# Designing a minibinder against a STAS domain protein

A leucine on one of the target's helices is the landmark of this site, with two helices of the starting binder converging on it. The target is a STAS domain-containing protein from *Couchioplanes caeruleus*, possibly a single domain of it, and the binder has 92 residues.

Target sequence: MDEPAQHITVSTAPSSAAILTITVSGDLERDTVTTFRHYLACVLDGHPTGDLDLNLSGVEFCDLTGLRTLHALDGHHQIRITAASPAVDVLLQLCDIPTLLGYTPPPSPHQR

Starting binder: SPRIERIKRALRRHVARRLSTKRDKIFELVEIYSYAQAVIKNRPGAWEEFKEVLEEVDVNDGEGLNKEEQKELASDMATAAEEVIYELIAEQ

A model of the two together, with the target as the first chain:
């Protein structure tokens, strides 16, 4: 039996009285996005009026499907990205996305 | 690197033949970049998918490679794709 090489870890912790932080680690990509979406939907269902901070600093690998999953959330009034990893930053830079869910990636080294 | 430059030419030709807008060309190259990164990160099935990408873009360097050589070719593809993307972003 294959040990999963694709792996995502999603956890939730309060960051203030009105804000939950969702921390994502590992792979955010075509084989894990369903897990991520289900988790996020469950958290939103249990937290209907509060804010959710997405901490993506632990995402080690992301593909275009992973990025599209995040982009589909854009404009959601409860959700913002508070940190991202180099893997996510590079995709935002390559896709020429200046901001996503309130997050602005650093300038690309290629453009400095 | 002569290989990266050859791959860049293949990528430019590939997107020029198939796609008309800058945005579509960038997304296709990001998809290719992601397939290459999956090989670099040793994800299951990544090499088999990447070989299909190599055939599609007419880069025939992928025969008979061991794992290290596979990662080196994928790294060159990722670099080439990134460089072509930034060329497209810089166009007016």
């Amino acid at each position: 039996m294959d040990e999963p090489a694709q792996h995502i870890t999603v956890s939730t912790a309060p960051s203030s009285a009105a804000i939950l932080t969702i921390t994502v680690s590992g792979d955010l990509e075509r084989d894990t996005v369903t897990t991520f979406r289900h988790y996020l939907a469950c958290v939103l269902d249990g937290h209907p009026t509060g804010d959710l901070d997405l901490n993506l600093s632990g995402v080690e690998f992301c593909d275009l499907t992973g990025l599209r999953t995040l982009h589909a959330l854009d404009g959601h009034h409860q959700i913002r990205i508070t940190a991202a990893s180099p893997a996510v930053d590079v995709l935002l830079q390559l896709c020429d996305i200046p901001t996503l869910l309130g997050y602005t990636p650093p300038p690309s080294p290629h453009q400095r | 690197s002569p290989r990266i430059e050859r791959i860049k030419r293949a990528l430019r030709r590939h997107v020029a033949r198939r796609l008309s807008t800058k945005r579509d060309k960038i997304f296709e190259l990001v998809e290719i970049y992601s397939y290459a990164q999956a090989v670099i990160k040793n994800r299951p099935g990544a090499w088999e998918e990447f070989k299909e990408v190599l055939e599609e873009v007419d880069v025939n360097d992928g025969e008979g490679l061991n794992k290290e050589e596979q990662k080196e070719l994928a790294s060159d593809m990722a670099t080439a794709a990134e460089e072509v993307i930034y060329e497209l972003i810089a166009e007016q």

All structures and binding changes here are computed from predicted interfaces, not measured.

That landmark is the target's Leu94, which forms a nonpolar patch with Leu64, Val90, Leu91 and Cys95. Nearby target loops carry Phe61 and the charged Asp27, Glu29, Arg30, Asp63 and Asp96. Every substitution is made in the binder and compared with the baseline, the best design so far.

## 1. I85R

The I85R variant is predicted to lose much of the baseline's binding strength. The binder's Ile85, on helix 4, rests against the target's Leu94, whereas with arginine no reliable complex emerges. A long, charged side chain probably suits this nonpolar contact poorly.

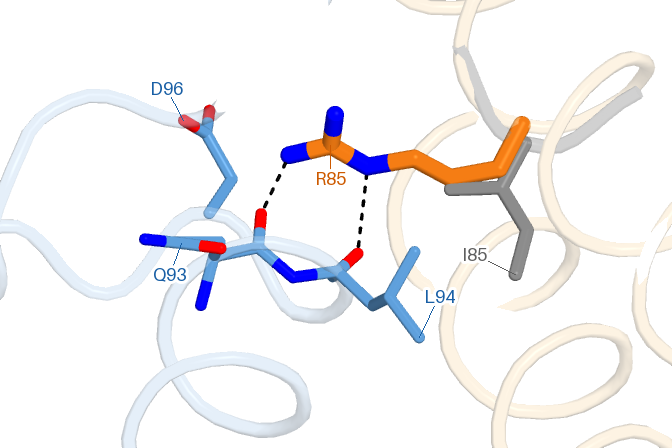
I85R near the target's Gln93, Leu94 and Asp96, with the old side chain gray, the new one orange and target residues blue. Only one of the repeated predictions is pictured each time, with dashes for its possible hydrogen bonds; the text follows the consensus of the predictions, so the two can differ.

## 2. V30L

Following V30L, the target is expected to be bound far worse. The binder's Val30, on helix 2, nestles against the target's Leu94 and Cys95, but the leucine variant cannot be placed with confidence. Both residues are hydrophobic, so size or shape is the likely problem.

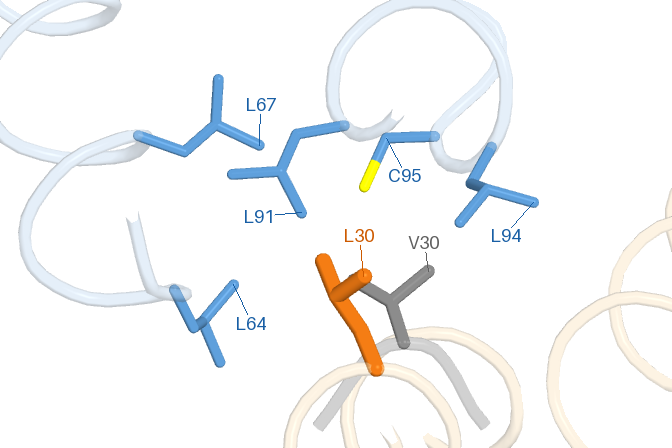
V30L among the target's Leu64, Leu91, Leu94 and Cys95.

## 3. I85V

The model says I85V leaves the interface about as strong as before. Valine is a carbon shorter than isoleucine, yet still reaches the target's Leu94. Nonpolar character seems to matter more here than exact length. With no gain, the baseline keeps Ile85.

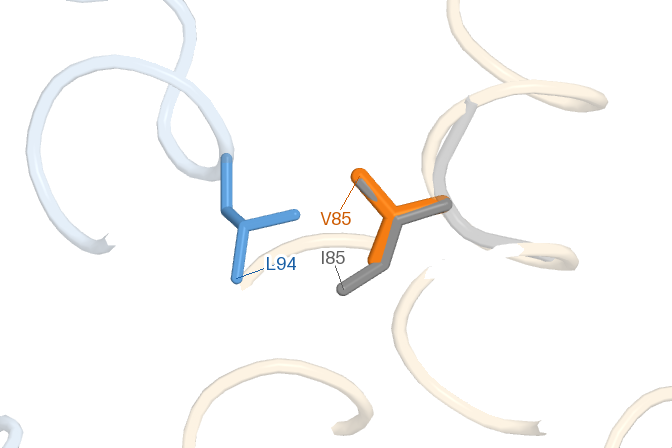
I85V beside the target's Leu94.

## 4. E49D

E49D looks neutral for predicted binding and is not kept. The binder's Glu49, on helix 3, forms a salt bridge with the target's Arg30, which the shorter aspartate only grazes. The binder's Arg43 also loses its packing against the target's Glu29. Neither contact appears essential.

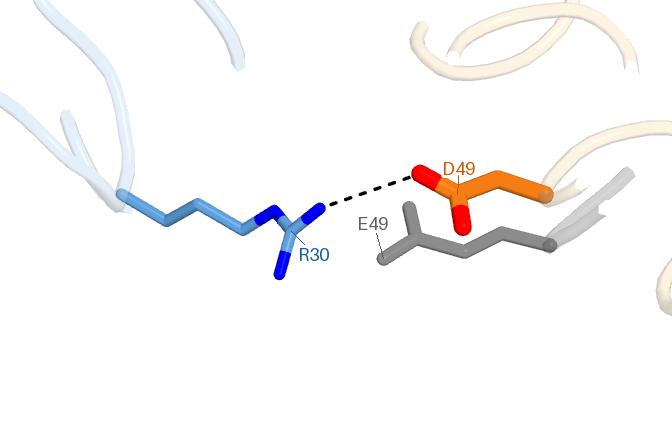
E49D opposite the target's Arg30.

## 5. F27G

Introducing F27G sharply lowers predicted affinity. The binder's Phe27, on helix 2, covers the target's Cys95, and with glycine no dependable binding arrangement is found. Glycine both removes the side chain and tends to destabilize helices, and either effect could be responsible.

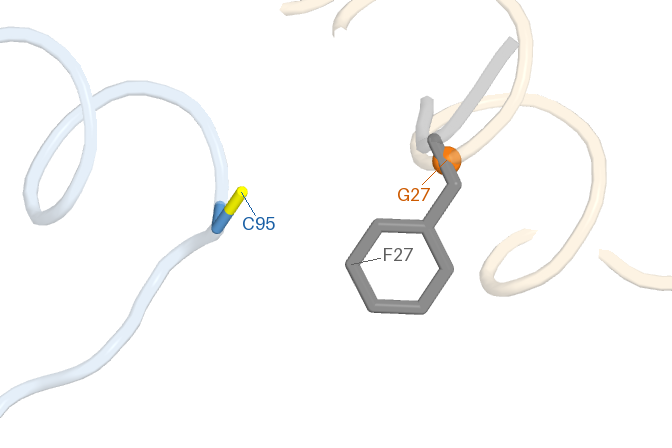
F27G next to the target's Cys95.

## 6. E31Q

The E31Q variant keeps roughly the baseline's predicted strength. The binder's Glu31, on helix 2, only brushes the target's Leu64, while the uncharged glutamine settles against it. The closer contact brings no clear benefit, so Glu31 stays.

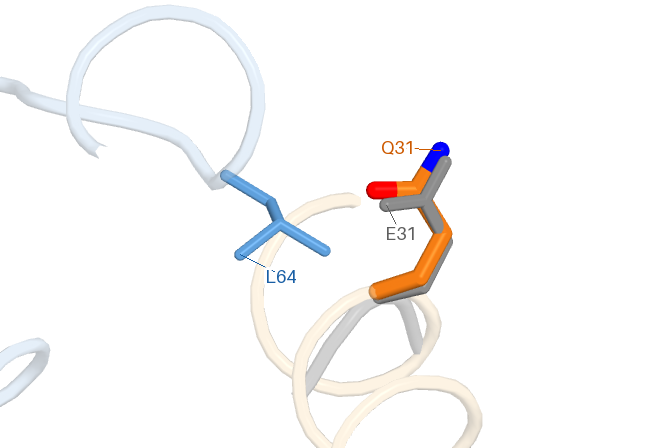
E31Q beside the target's Leu64.

## 7. S34T

Following S34T, the target is predicted to be bound better, and this variant becomes the baseline. Like serine, threonine at this helix 2 position lies against the target's Asp63, and the binder's Val30 now also reaches the target's Leu64. Threonine keeps the hydroxyl and adds a methyl group, which plausibly snugs the helix against the edge of the nonpolar patch.

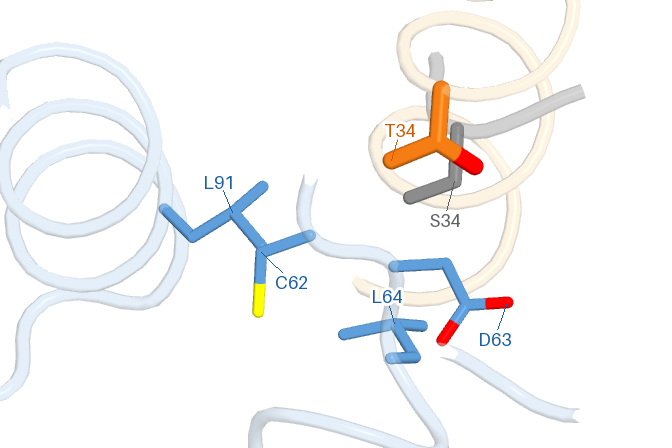
S34T among the target's Cys62, Asp63, Leu64 and Leu91.

## 8. E31D

In the model, E31D leaves binding essentially unchanged. Aspartate meets the target's Leu64, as Glu31 does in the new baseline. Elsewhere, the binder's Thr34 gains the target's Leu91 and its Ile89 gains Asp96, while its Val30 loses Leu64. These shifts may offset one another, and Glu31 is retained.

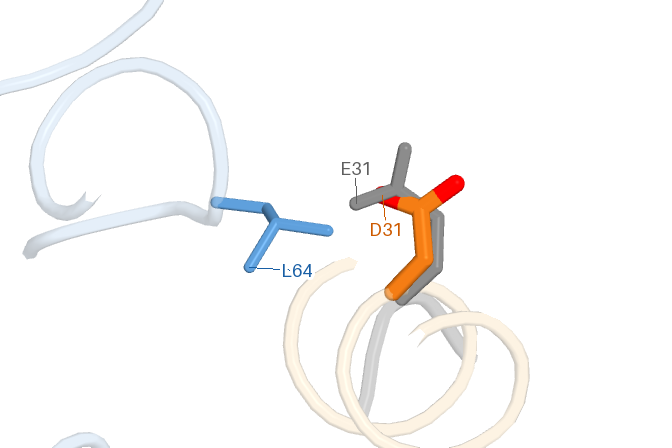
E31D beside the target's Leu64.

## 9. S20T + Y35A + P44G

S20T + Y35A + P44G seems neutral for predicted binding and is set aside. Binder loop position 20 makes no lasting target contact as serine or threonine. Alanine at 35, on helix 2, gives up tyrosine's faint touch on the target's Arg30. In the binder's next loop, Pro44 leans on the target's Pro4, whereas glycine only skims Glu3, Pro4 and Gln6. The binder's Ile89 gains contact with the target's Asp96. All three substituted positions appear peripheral.

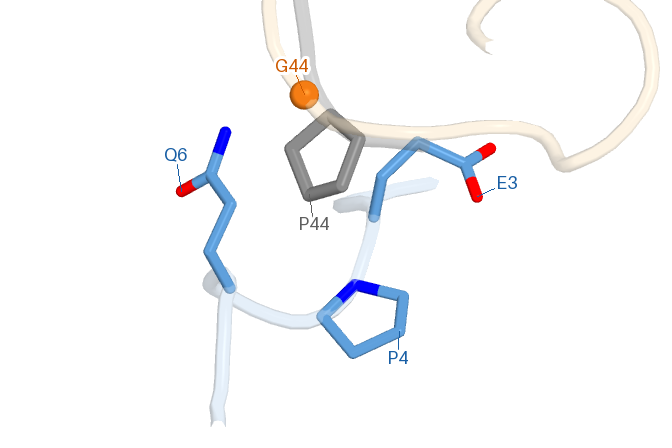
P44G near the target's Glu3, Pro4 and Gln6.

## 10. T34Y

Introducing T34Y greatly lowers predicted affinity. The tyrosine leaves the target's Asp63 for Phe61 and Leu91. Although the binder's Ile89 gains the target's Asp96, its Tyr33 loses Val90, its Ala38 loses Phe61, and its Lys41 loses a hydrogen bond to the Glu60 backbone. The ring probably wedges helix 2 out of place, costing more than its own contacts repay.

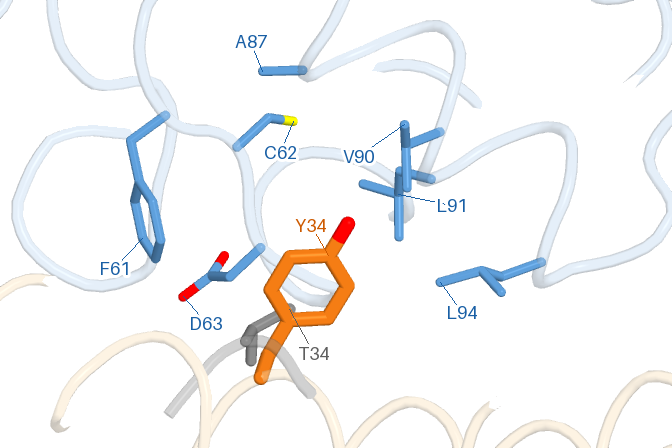
T34Y among the target's Phe61, Asp63, Val90 and Leu91.

## 11. V30E

The V30E variant is predicted to be far weaker than the baseline. The binder's Val30 sits among the target's Leu64, Leu94 and Cys95, and glutamate there yields no trustworthy complex. It is longer than valine and would probably bury a charge with no partner.

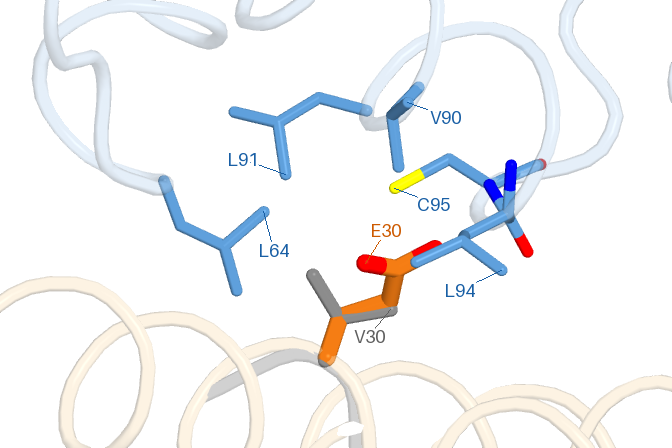
V30E laid onto the earlier design's pose, near the target's Leu64, Leu91, Leu94 and Cys95.

## 12. P44G

Following P44G alone, the target is expected to be bound about as well as before. Proline's contact with the target's Pro4 gives way to a glancing touch on Gln6. This agrees with trial 9 that the ring adds little, and the baseline stands.

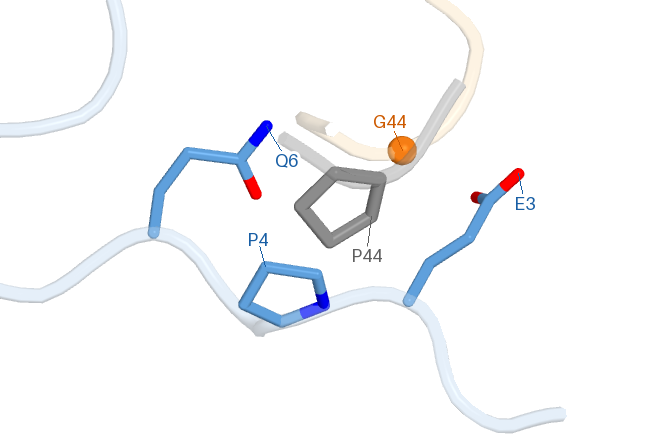
P44G beside the target's Glu3, Pro4 and Gln6.

## 13. E31L + R43K + Y86F

The model says E31L + R43K + Y86F weakens the interface severely. The binder's Leu31 still meets the target's Leu64. In the binder's loop, Lys43 keeps arginine's contact with the target's Phe61 and salt bridge to Asp27, but loses Gln6 and the bridge to Glu29. On helix 4, Phe86 keeps tyrosine's packing with the target's Leu94, Ser108 and His110 but lacks the hydroxyl that bonds to Ser108. The lost polar contacts may explain the drop, though no single substitution can be blamed.

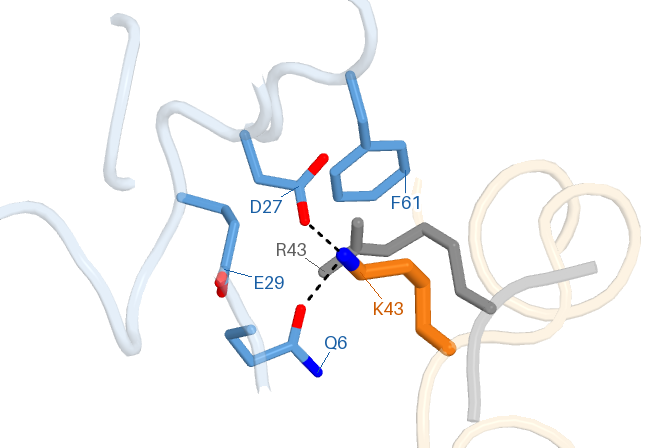
R43K near the target's Gln6, Asp27, Glu29 and Phe61.

## 14. V30I + E31I + I85V

V30I + E31I + I85V appears very damaging to predicted binding. The original side chains together contact the target's Leu64, Leu94 and Cys95, but the variant has no credible docked structure. I85V was tolerated alone, and earlier results at binder position 30 make V30I a suspect. Still, E31I or the combination could be responsible.

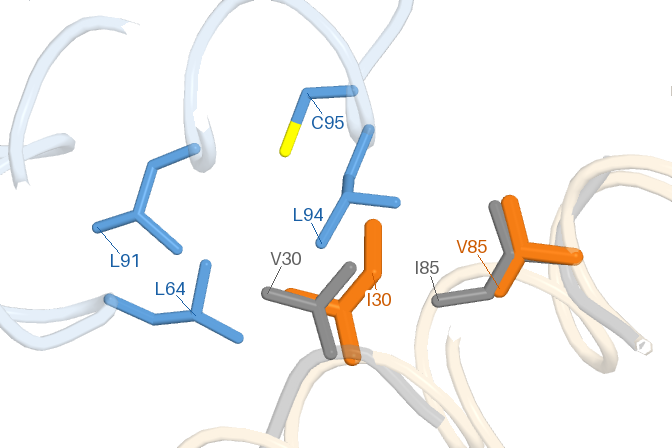
V30I and I85V around the target's Leu64, Leu91, Leu94 and Cys95.

## 15. Y33L + A38K + R43A

Introducing Y33L + A38K + R43A cuts predicted affinity steeply. On helix 2, the binder's Tyr33 spans the target's Val90, Leu91 and Leu94, whereas leucine hardly reaches Leu94. Lysine at 38 keeps contact with the target's Phe61 and pairs with Glu29, but approaches the like-charged Arg30. Alanine at 43 forfeits both salt bridges and the Phe61 contact.

The binder's Lys41 picks up the target's Asp27 but loses its bond to Glu60, and contacts made by binder residues 31 and 44 also lapse. Lost nonpolar cover and disturbed charge pairing may both contribute.

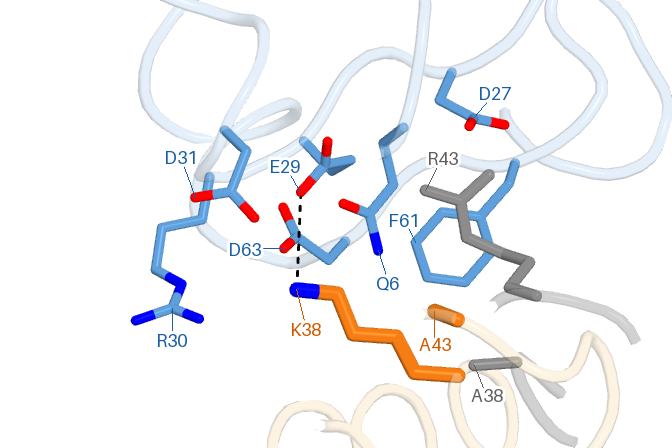
R43A and A38K near the target's Asp27, Glu29, Arg30 and Phe61.

## 16. F27L + R43K + I89K

The F27L + R43K + I89K variant gains predicted strength and becomes the baseline. The binder's Leu27 only lightly touches the target's Leu64 and Cys95, so the aromatic ring is dispensable in this combination. Its Lys43 holds both salt bridges, to the target's Asp27 and Glu29, stays against Phe61 and hydrogen-bonds to Gln6, a fuller set than in trial 13.

On helix 4, the binder's Ile89 made only marginal contacts. Lysine lies along the target's Leu94 and Asp96, forms a salt bridge with Asp96, and hydrogen-bonds to the backbone of Gln93 and Leu94. A positive group suits the exposed carbonyls at a helix end, which makes this an attractive explanation, although I89K is never tested alone.

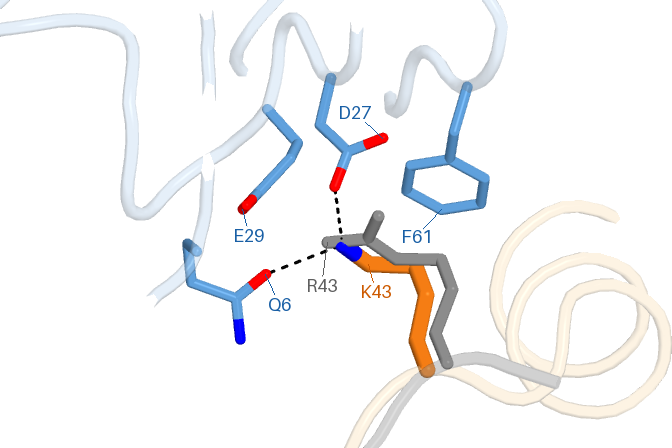
R43K with the target's Gln6, Asp27, Glu29 and Phe61.

## 17. E49H + E82D + K89R

Following E49H + E82D + K89R, predicted binding is far worse. The binder's His49 drops the salt bridge to the target's Arg30. On helix 4, Glu82 touches the target's Leu94 and hydrogen-bonds to His110, while the shorter aspartate only grazes Leu94. Arginine at 89 keeps the Gln93 bond and touches Asp96, but loses the salt bridge and both Leu94 interactions.

The binder's Tyr33 also loses the target's Leu91, and its Tyr86 loses Leu94 and the Ser108 bond. Since losing the Arg30 bridge cost little in trial 4, a loosened helix 4 is the likelier cause.

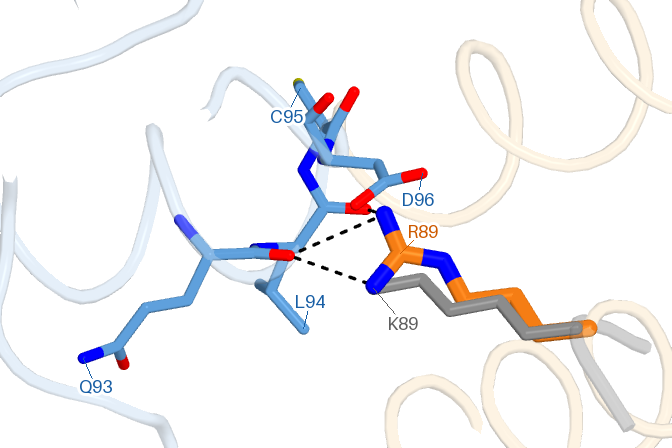
K89R near the target's Gln93, Leu94, Cys95 and Asp96.

## 18. A38Y + E49D + Y86L

According to the model, A38Y + E49D + Y86L greatly weakens the interface. The binder's Tyr38 keeps contact with the target's Phe61 and adds hydrogen bonds to Arg30 and Asp63, and its Asp49 retains the Arg30 salt bridge. Leucine at 86 keeps the target's His110 but loses Leu94 and the Ser108 bond, while the binder's Pro44 leaves Pro4. Losing Tyr86 or crowding position 38 could each outweigh the new bonds.

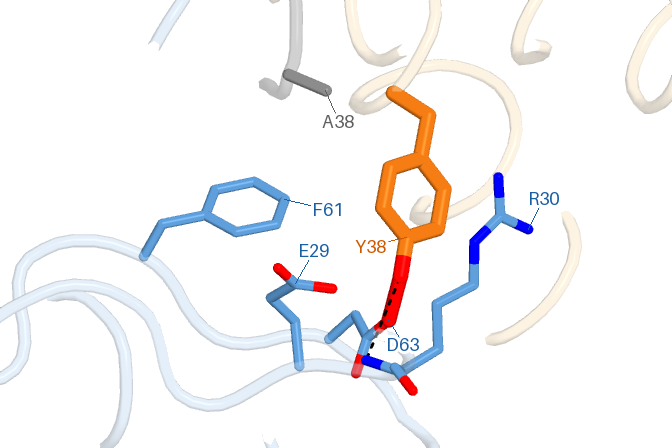
A38Y among the target's Glu29, Arg30, Phe61 and Asp63.

## 19. V30W

V30W looks highly detrimental to predicted binding. Valine's contacts with the target's Leu64, Leu94 and Cys95 give way to a complex too uncertain to interpret. Tryptophan is probably much too bulky, consistent with the result for leucine.

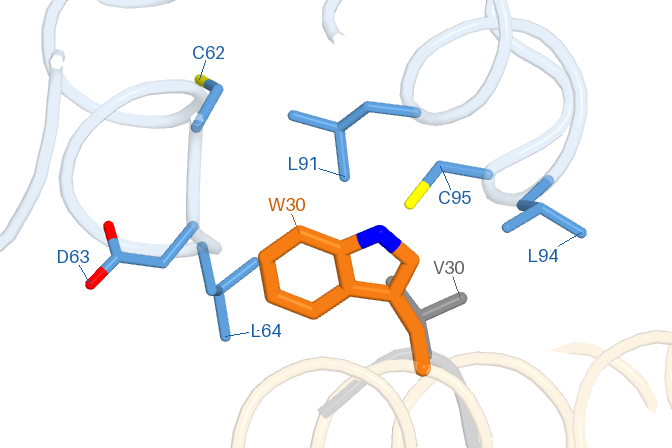
V30W among the target's Leu64, Leu91, Leu94 and Cys95.

## What this target wants from a binder

The best design comes from trial 16 and carries F27L + S34T + R43K + I89K. Its modelled interface is confident, and it is predicted to bind far better than the starting design.

Final binder: SPRIERIKRALRRHVARRLSTKRDKILELVEIYTYAQAVIKNKPGAWEEFKEVLEEVDVNDGEGLNKEEQKELASDMATAAEEVIYELKAEQ

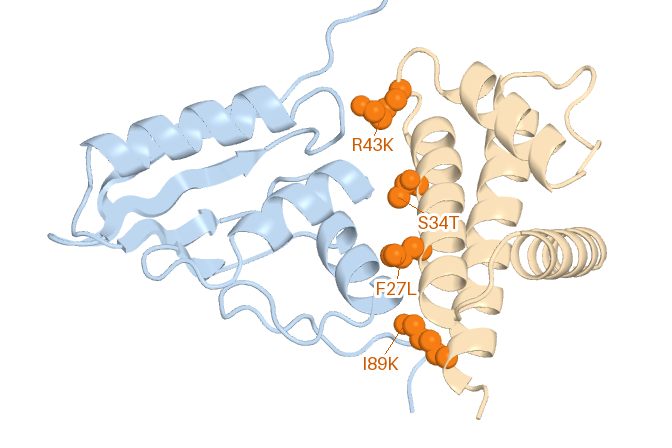
The final complex, with the target pale blue, the binder pale orange and side chains that differ from the start as orange spheres.

The predictions favor a closely fitted cover over the target's Leu94 and its nonpolar neighbors. On the binder, that means valine at 30, a small residue at 34 with threonine preferred, and isoleucine or valine at 85. Tyr33, Ala38, Glu82 and Tyr86 are worth keeping, although they are only replaced in combinations.

Around that core, the predictions favor a positive binder residue at 43, facing the target's Asp27 and Glu29, and lysine at 89, facing Asp96 and the neighboring backbone. Binder position 31 accepts glutamine or aspartate, 44 accepts glycine, and 49 accepts aspartate. The changes to avoid are extra bulk or charge at 30, a large ring at 34, arginine at 85 and glycine at 27.